A minibinder against an AcrR-family regulator

The target was a DNA-binding transcriptional regulator of the AcrR family, from Thermomonosporaceae. Its site was almost entirely helical, with hydrophobic side chains set among polar and charged ones.

Target sequence: MTATAPETGSTGPGPQPPGRRERKKQRTREALVDAAFTLFAEKGFDATTVEEIADAVDVSSRTFFRYFASKEDVALTFQEEQTRAVMAALAERPPDEPIMTALRHTVVEIARACEAGELGFEPGRFECMLTMMSDSPSLMAGSLEHAQRKQALLVEIIGRRMGLDPDEDLRPHVVAAATTCAFQASADVASRLGGKFSTLSETVDQAFAILENGLNEPSRPAG

Starting binder, 86 residues: SSSFSRDDDDEEILYLLRKARRAFRQGKGKELYRYAEQAMFHFRFNGSDKEHAEEILELLFDMARDPPGKEIFKELARDFAWSILF

Structure prediction before any mutation:
Amino acid sequence: MTATAPETGSTGPGPQPPGRRERKKQRTREALVDAAFTLFAEKGFDATTVEEIADAVDVSSRTFFRYFASKEDVALTFQEEQTRAVMAALAERPPDEPIMTALRHTVVEIARACEAGELGFEPGRFECMLTMMSDSPSLMAGSLEHAQRKQALLVEIIGRRMGLDPDEDLRPHVVAAATTCAFQASADVASRLGGKFSTLSETVDQAFAILENGLNEPSRPAG
Amino acid sequence: SSSFSRDDDDEEILYLLRKARRAFRQGKGKELYRYAEQAMFHFRFNGSDKEHAEEILELLFDMARDPPGKEIFKELARDFAWSILF
Repeated sequence: MTATAPETGSTGPGPQPPGRRERKKQRTREALVDAAFTLFAEKGFDATTVEEIADAVDVSSRTFFRYFASKEDVALTFQEEQTRAVMAALAERPPDEPIMTALRHTVVEIARACEAGELGFEPGRFECMLTMMSDSPSLMAGSLEHAQRKQALLVEIIGRRMGLDPDEDLRPHVVAAATTCAFQASADVASRLGGKFSTLSETVDQAFAILENGLNEPSRPAG
Repeated sequence: SSSFSRDDDDEEILYLLRKARRAFRQGKGKELYRYAEQAMFHFRFNGSDKEHAEEILELLFDMARDPPGKEIFKELARDFAWSILF
């Protein structure tokens, strides 16, 4: 019994939804990612082979290479999914919403998905990713490159929402950087300080409320 | 003449690489950590030469074989992974 079904062709004129063949490809790709991270968590990144990942999904190593160039690429596409989720959530916000309000809702939605174990935060996977990055300079460098591409895309989307050209206006760059750094600060605070903050999403919500209200607070009270 | 020019960022990465190499030769793990962190910041927000950033990280990996370098690198990796996954 084969896992491959006959392809379904396009029907009718105009755009068509993805067929069974395309959904099967996506499921196979996702299964390879899930298998890879399971093995990375169980026996470590260096000890895991492409053959083992492929075997766990009942495909050949040749089939694995149709989806990924390497073990490292599996982790990088993990980051692509998170980036796609951020951009999709921001795109769904009302177009007349103030930019920091739209970003606040976006990042809270992403934080809630992370708390629910989605977007690659299944049990143990985040710790596995930390271990992998500490063991692989090339993976760390590739993750840096992805993060830069994500930042550039965020600048472009924010610029469009604000009606500003990022090549001629600093504001989309500042808003994007503030968003990224506030999210980072929230995650770091939630991790390092423990029970002072209940959840990542609650911490992120508070951080972005601070941004919405402005940062120009007095340095200290008068006398 | 934007403050966001890639040529200016590439020059900053090369400067950080020279500093990282010096810190590595001198066994100054905290300085190496700071230069690696600065290179990652430049990558994150400005775009840069991936190869040079990877070289800086490889120097940190070499120092991470024994304490205290191992703990410095684990802290860097954790902070970076945290930032790129959100």

All structures and effects on binding described here were computed, and none was measured at the bench.

The starting binder met the target with its second, third and fourth helices and its C-terminal residue. Each variant was made from, and compared with, the best design so far, called the template.

The first variant changed binder Arg6 to Gly, Leu85 to His and Phe86 to Lys, and predicted affinity decreased. Arg6 had no steady partner, but Leu85 had rested on target Phe78 and Phe126, and Phe86 among target residues including Phe121, Phe183 and Leu200. The variant could not be placed reliably. Polar side chains probably suited those greasy surroundings poorly, although the mutations were not separated.

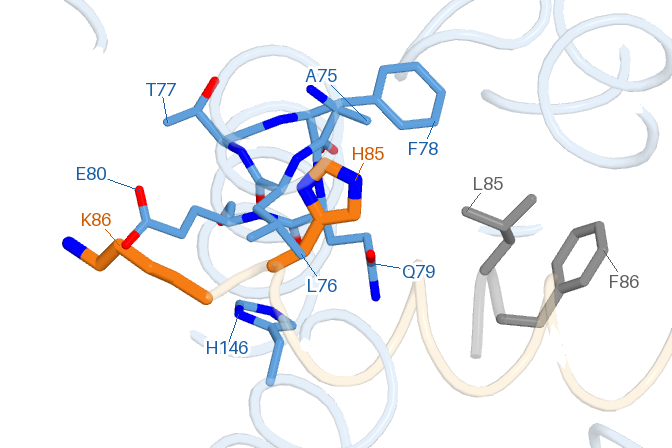
Binder Leu85 to His and Phe86 to Lys are overlaid on the earlier pose near target Phe78, Gln79 and His146, with old side chains gray, new ones orange and target residues blue. These views use one predicted model apiece and draw its polar contacts as dashes; a bond that most other predictions lack is treated as absent in the text.

Ala81 to Ser, Trp82 to Val and Ser83 to Asn, in the binder's fourth helix, were together computed to be favorable. Position 81 moved from target Met133 to Phe126, position 82 traded target Phe126, Ala187 and Ser191 for Phe121, and position 83 stayed on target Gln184. Binder Lys74 gained a salt bridge to target Glu127, and the backbone of binder Ile84 a hydrogen bond to target Lys150. Removing the bulky indole may have let the helix end settle differently, but the credit belonged to the set, which became the template.

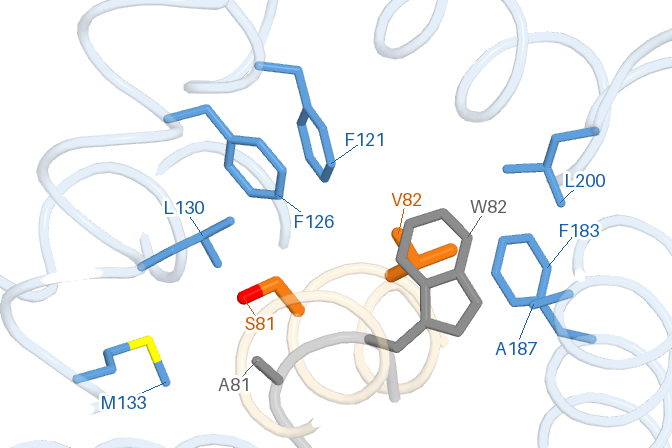
Binder Ala81 to Ser and Trp82 to Val are shown with target Phe121, Phe126 and Met133.

With binder Ser81 to Trp and Leu85 to Phe, computed binding went down sharply. Ser81 had touched target Phe126, while Leu85 had fitted against target Gln82, Cys114, Phe121 and Phe183. No dependable pose emerged, perhaps because two larger rings, a helical turn apart, crowded this patch.

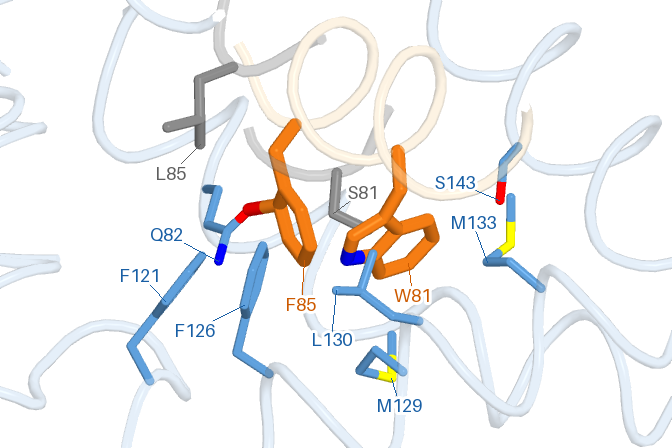
Binder Ser81 to Trp and Leu85 to Phe appear beside target Gln82, Phe121 and Phe126.

Binder Leu85 to Ile, alone, was computed to be strongly unfavorable. Besides its side-chain packing, the leucine had made a backbone hydrogen bond to target Lys150; the isoleucine's contacts could not be established. Isoleucine is similarly hydrophobic but branches nearer the backbone, a shape that may have fitted this template's pose poorly.

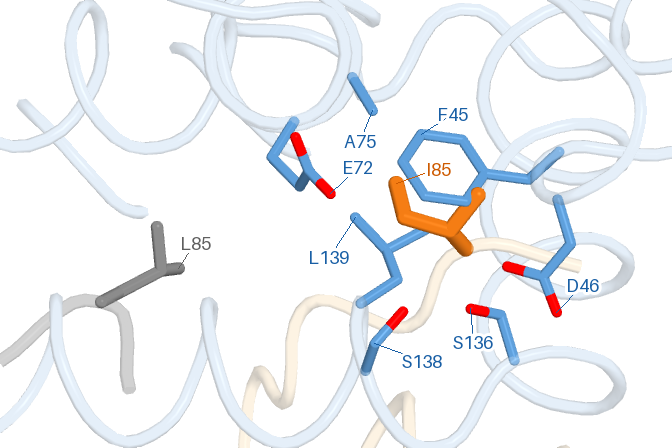
Binder Leu85 to Ile is overlaid on the earlier pose, with target Ala75, Ser138 and Leu139 drawn.

Predicted affinity also decreased greatly with binder Lys70 to Gln and Leu85 to Asp. Lys70 had formed a salt bridge with target Asp135, which a neutral amide cannot reproduce, and aspartate would carry a charge into the leucine's largely nonpolar niche. Either could explain why the binder found no convincing position.

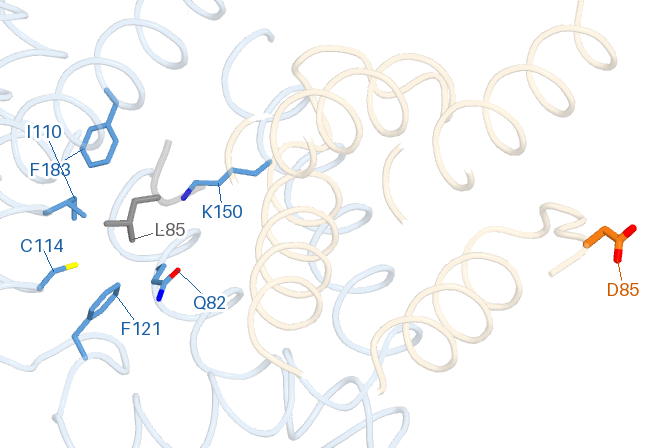
Binder Leu85 to Asp is superimposed on the earlier pose among target Cys114, Phe121, Lys150 and Phe183.

Binder Ser48 to Ala and Phe86 to Tyr sent computed binding far down. Ser48, in a loop, had only grazed target Gln148. The terminal Phe86 had nestled against target Val86, Thr106, Val107, Ile110 and Phe183, its backbone hydrogen-bonded to target Thr180. A hydroxyl in that mostly hydrophobic pocket seemed the likelier problem, though the new pose was too uncertain to tell.

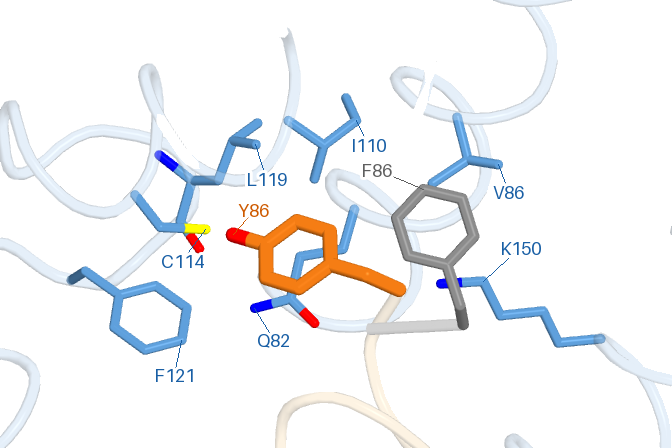
Binder Phe86 to Tyr is laid onto the earlier pose near target Val86, Ile110 and Cys114.

The combination of binder Gln38 to Glu, Val82 to Thr and Leu85 to Ile was computed to be highly unfavorable. Gln38 had made no lasting contact, and Val82 had leaned on target Phe121, where threonine would offer a more polar surface. The complex was poorly defined. Since Leu85 to Ile had already done the same to this template, little could be concluded about its companions.

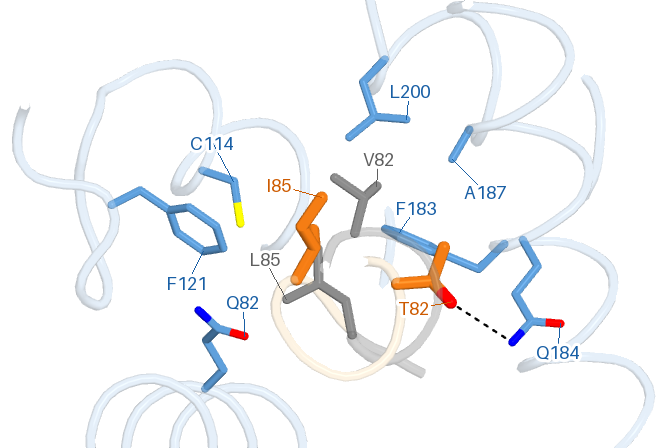
Binder Val82 to Thr and Leu85 to Ile are shown with target Cys114, Phe121 and Phe183.

After binder Phe41 to Ile, Phe80 to Arg and Ile84 to Leu, predicted affinity decreased steeply. Phe41 had just brushed target Gln184, and Ile84 had lain against target Gln79 and Ala147. Phe80 had covered target Met133, Met140, Ser143 and Leu144, so a charge on that mostly oily surface was a plausible cause. There was no trustworthy pose to check it against.

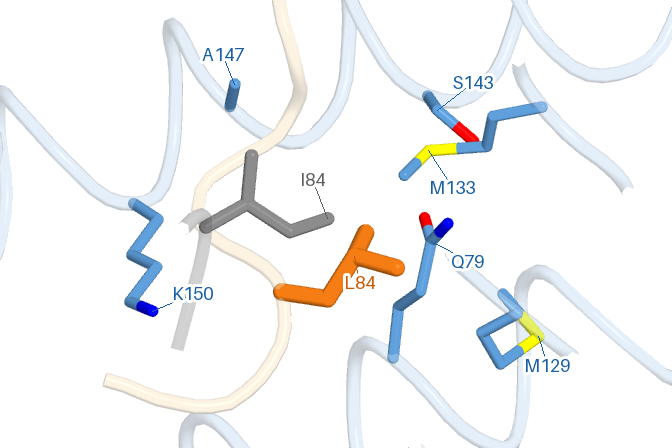
Binder Ile84 to Leu is drawn with target Gln79, Ala147 and Lys150.

Binder Phe86 to Lys, by itself, made computed binding go down heavily. The variant had no settled placement. A flexible chain ending in a charge was presumably a poor substitute for the ring that had sat against target Val107, Ile110 and Phe183, a reading that also fitted the tyrosine variant.

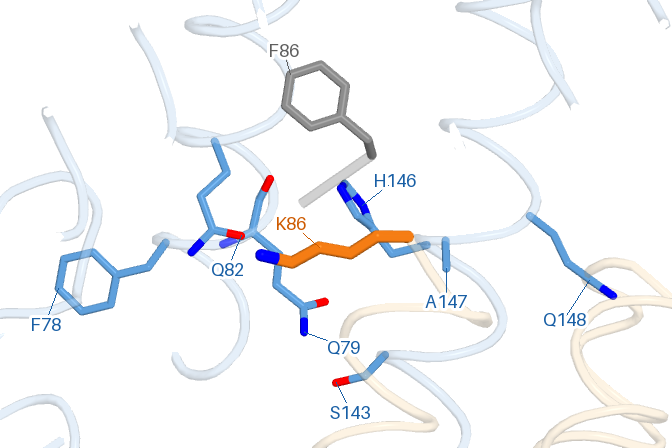
Binder Phe86 to Lys is overlaid on the earlier pose beside target Gln79, His146 and Ala147.

Phe73 to Tyr, in the binder's fourth helix, was computed to be very unfavorable. The phenylalanine had rested on target Ser134, and adding just a hydroxyl left the binding mode unresolved. Burying that group without a partner could be costly, but the modest original contact did not explain so large an effect.

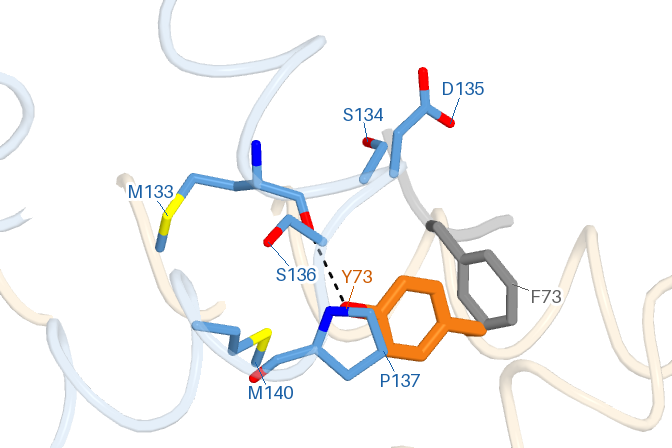
Binder Phe73 to Tyr is shown near target Ser134, Pro137 and Met140.

Predicted affinity again decreased sharply with binder Phe73 to Ile and Arg78 to Lys. Arg78 had paired with target Glu127 and lain along target Leu130. Lysine keeps the charge with less reach, while isoleucine gives up the flat ring beside target Ser134. With no reliable structure, neither could be singled out.

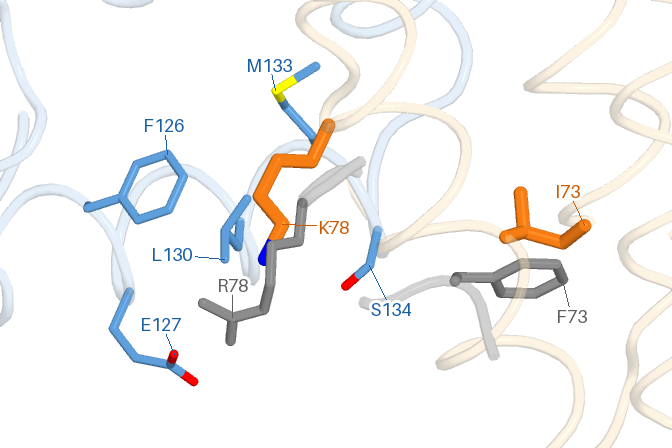
Binder Phe73 to Ile and Arg78 to Lys are superimposed on the earlier pose with target Glu127, Leu130 and Ser134.

Binder Glu54 to Gln, Leu57 to Phe and Asn83 to Asp together drove computed binding far down. In the third helix, Glu54 had touched target Ala141, and Leu57 target Met140 and Ala141; farther along, Asn83 had met target Gln184. The new arrangement was uncertain, and either the extra bulk or the altered charges might have been responsible.

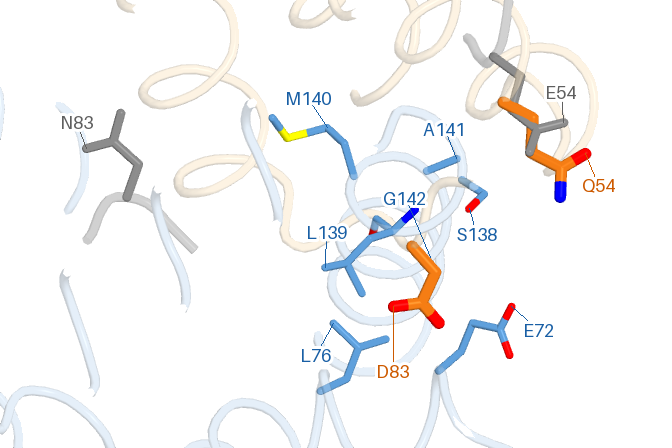
Binder Glu54 to Gln and Asn83 to Asp are laid onto the earlier pose, with target Ser138, Met140 and Ala141 drawn.

Phe61 to Gln, in the binder's third helix, was computed to be strongly unfavorable. The ring had lain across target Asp135, Ser136 and Pro137, at a turn between helices, and without it the binder could not be positioned with confidence. Aromatic rings stack well on proline, and this particular template may have depended on that contact.

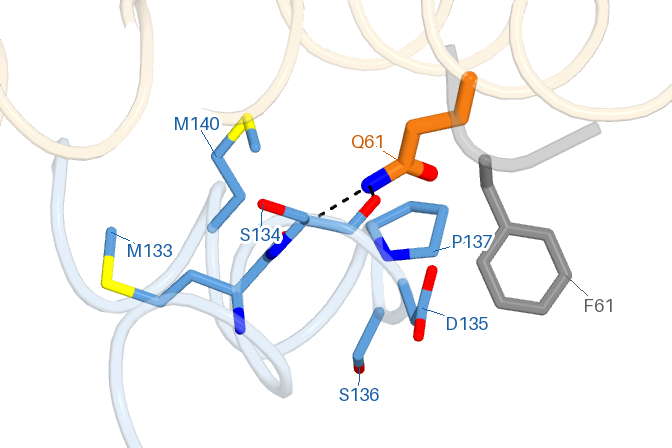
Binder Phe61 to Gln appears beside target Asp135, Ser136 and Pro137.

With Lys50 to Arg, near the start of the binder's third helix, predicted affinity increased greatly. Lysine had touched target Ala141 and formed a salt bridge with target Glu145. Arginine kept both, reached target Gly142, and hydrogen-bonded to the side chain and backbone of target Ser138. Its broad guanidinium group, with several hydrogen-bond donors, probably let it engage more of this helix at once. Elsewhere, binder Phe61 gained target Met140 and binder Met40 lost target Leu144. This variant became the template.

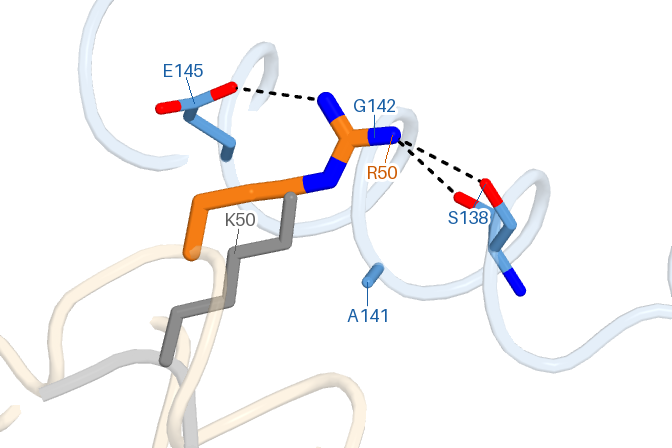
Binder Lys50 to Arg is shown with target Ser138, Ala141, Gly142 and Glu145.

Computed binding went down steeply for binder Val82 to Tyr. Valine had sat against target Phe121, whereas the tyrosine variant yielded no credible pose. Together with the earlier replacement of tryptophan, this suggested that a compact side chain suited the position.

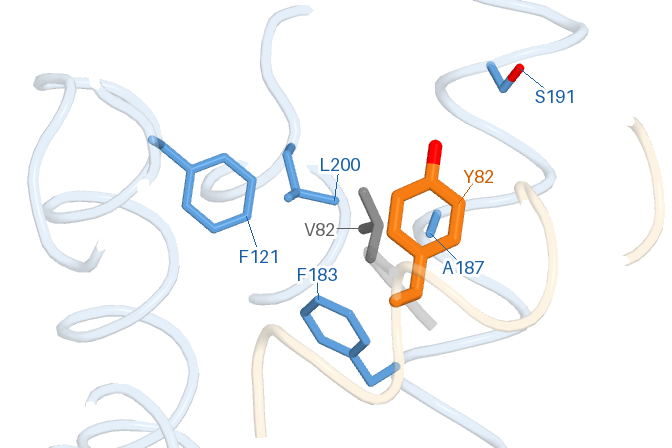
Binder Val82 to Tyr is drawn among target Phe121, Phe183 and Ala187.

Binder Phe73 to Tyr with Ile84 to Leu was computed to be highly unfavorable. In this template Phe73 only skimmed target Ser134, while Ile84 contacted target Gln79, Ala147 and, through its backbone, Lys150. The variant's placement was unresolved. Tyrosine was the stronger suspect, having been damaging alone before.

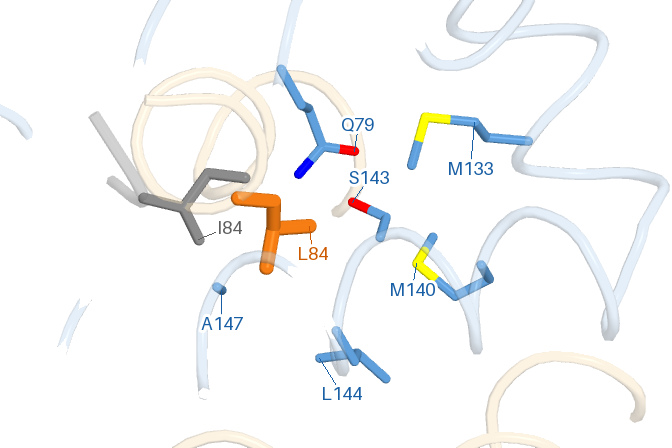
Binder Ile84 to Leu is overlaid on the earlier pose near target Gln79, Ser143 and Ala147.

Binder Phe61 to Glu and Leu85 to Ile came next, and predicted affinity increased. Phe61 had spanned target Ser134 through Pro137 and Met140, of which glutamate kept only Pro137. Ile85 gave up the leucine's hydrophobic niche and merely brushed target Gln82. The whole pose shifted: binder Met40 regained target Leu144, binder Phe45 met target Gln151, and binder Phe43 exchanged a backbone hydrogen bond to target Gln148 for packing against it. Binder Arg50 lost target Ala141 and its bond to the backbone of target Ser138.

The local losses did not explain the gain, which may have come from reseating the second helix. Leu85 to Ile and a polar residue at position 61 had each fared badly on an earlier template, so their effects apparently depended on context. Both mutations were carried forward.

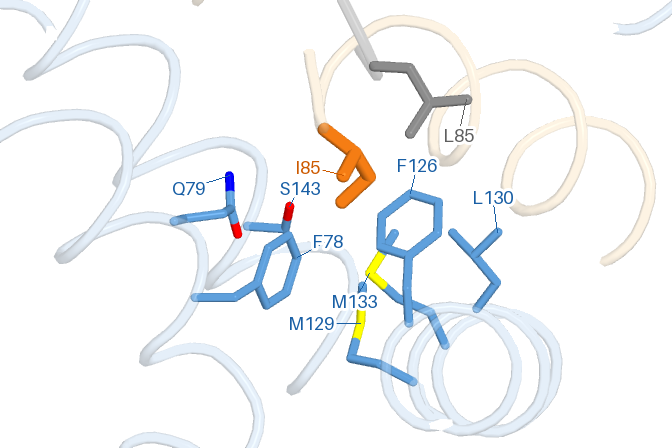
Binder Leu85 to Ile is shown with the old binder laid onto the new pose, near target Phe78, Gln79 and Phe126.

Binder Glu12 to Arg, Arg44 to Ile and Ile84 to Leu left computed binding about the same. Position 12 had no steady contact either way. Ile44 kept target Ala147 and added target Leu144. Where Ile84 had made only glancing contacts, Leu84 settled against target Met140, Ser143 and Leu144, with a backbone hydrogen bond to target Gln79. The extra contacts brought no clear predicted benefit, and the template was retained.

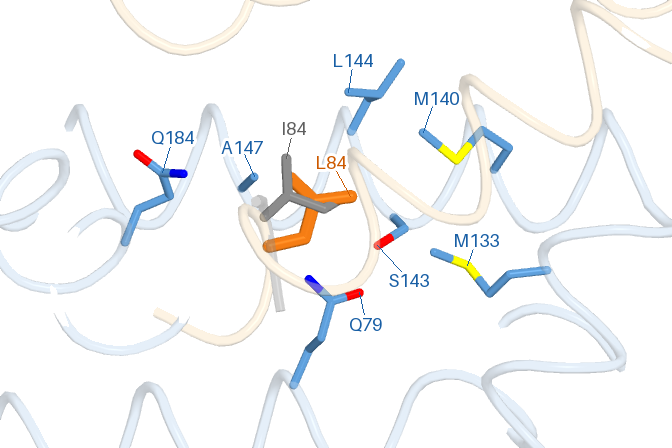
Binder Ile84 to Leu appears with target Gln79, Met140, Ser143 and Leu144.

The best design therefore carried Lys50 to Arg, Phe61 to Glu, Ala81 to Ser, Trp82 to Val, Ser83 to Asn and Leu85 to Ile. Its predicted binding was far better than the starting binder's, and its interface was modelled with confidence.

Final sequence: SSSFSRDDDDEEILYLLRKARRAFRQGKGKELYRYAEQAMFHFRFNGSDREHAEEILELLEDMARDPPGKEIFKELARDFSVNIIF

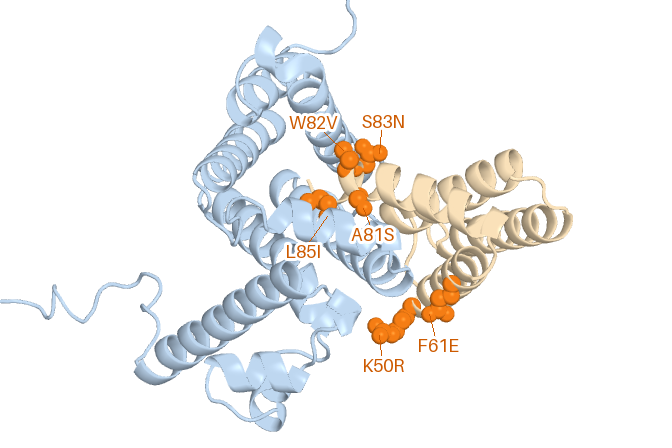
The whole final complex is shown with the target pale blue, the binder pale orange and side chains that differ from the start as orange spheres.

Overall, the predictions favored hydrophobic cover for target Pro137, Met140 and Leu144, supplied in the final pose by binder Met40, Phe43, Ile56, Leu57, Leu60, Ala64, Phe73, Ala77 and Phe80. Around that core, binder Phe45 lay on target Gln151, Ala177 and Thr180, the backbone of binder Gly47 bonded to target Gln148, binder Asn83 met target Gln184, and binder Phe86 rested on target Phe183.

Within the binder, the predictions preferred phenylalanine at 73 and 86, and Ser81, Val82 and Asn83 as a set. Arginine at 50 gave the clearest single gain, although it was not among the main contacts of the final pose. They argued against hydroxyls on the rings at 73 and 86 and lysine at 86, and probably against a charge at 80 or 85 and large aromatics at 81 or 82; several of those changes were seen only in combination. Glu61 and Ile85 were favored only as a pair, with Arg50 present and the pose shifted, so neither stood as a recommendation on its own.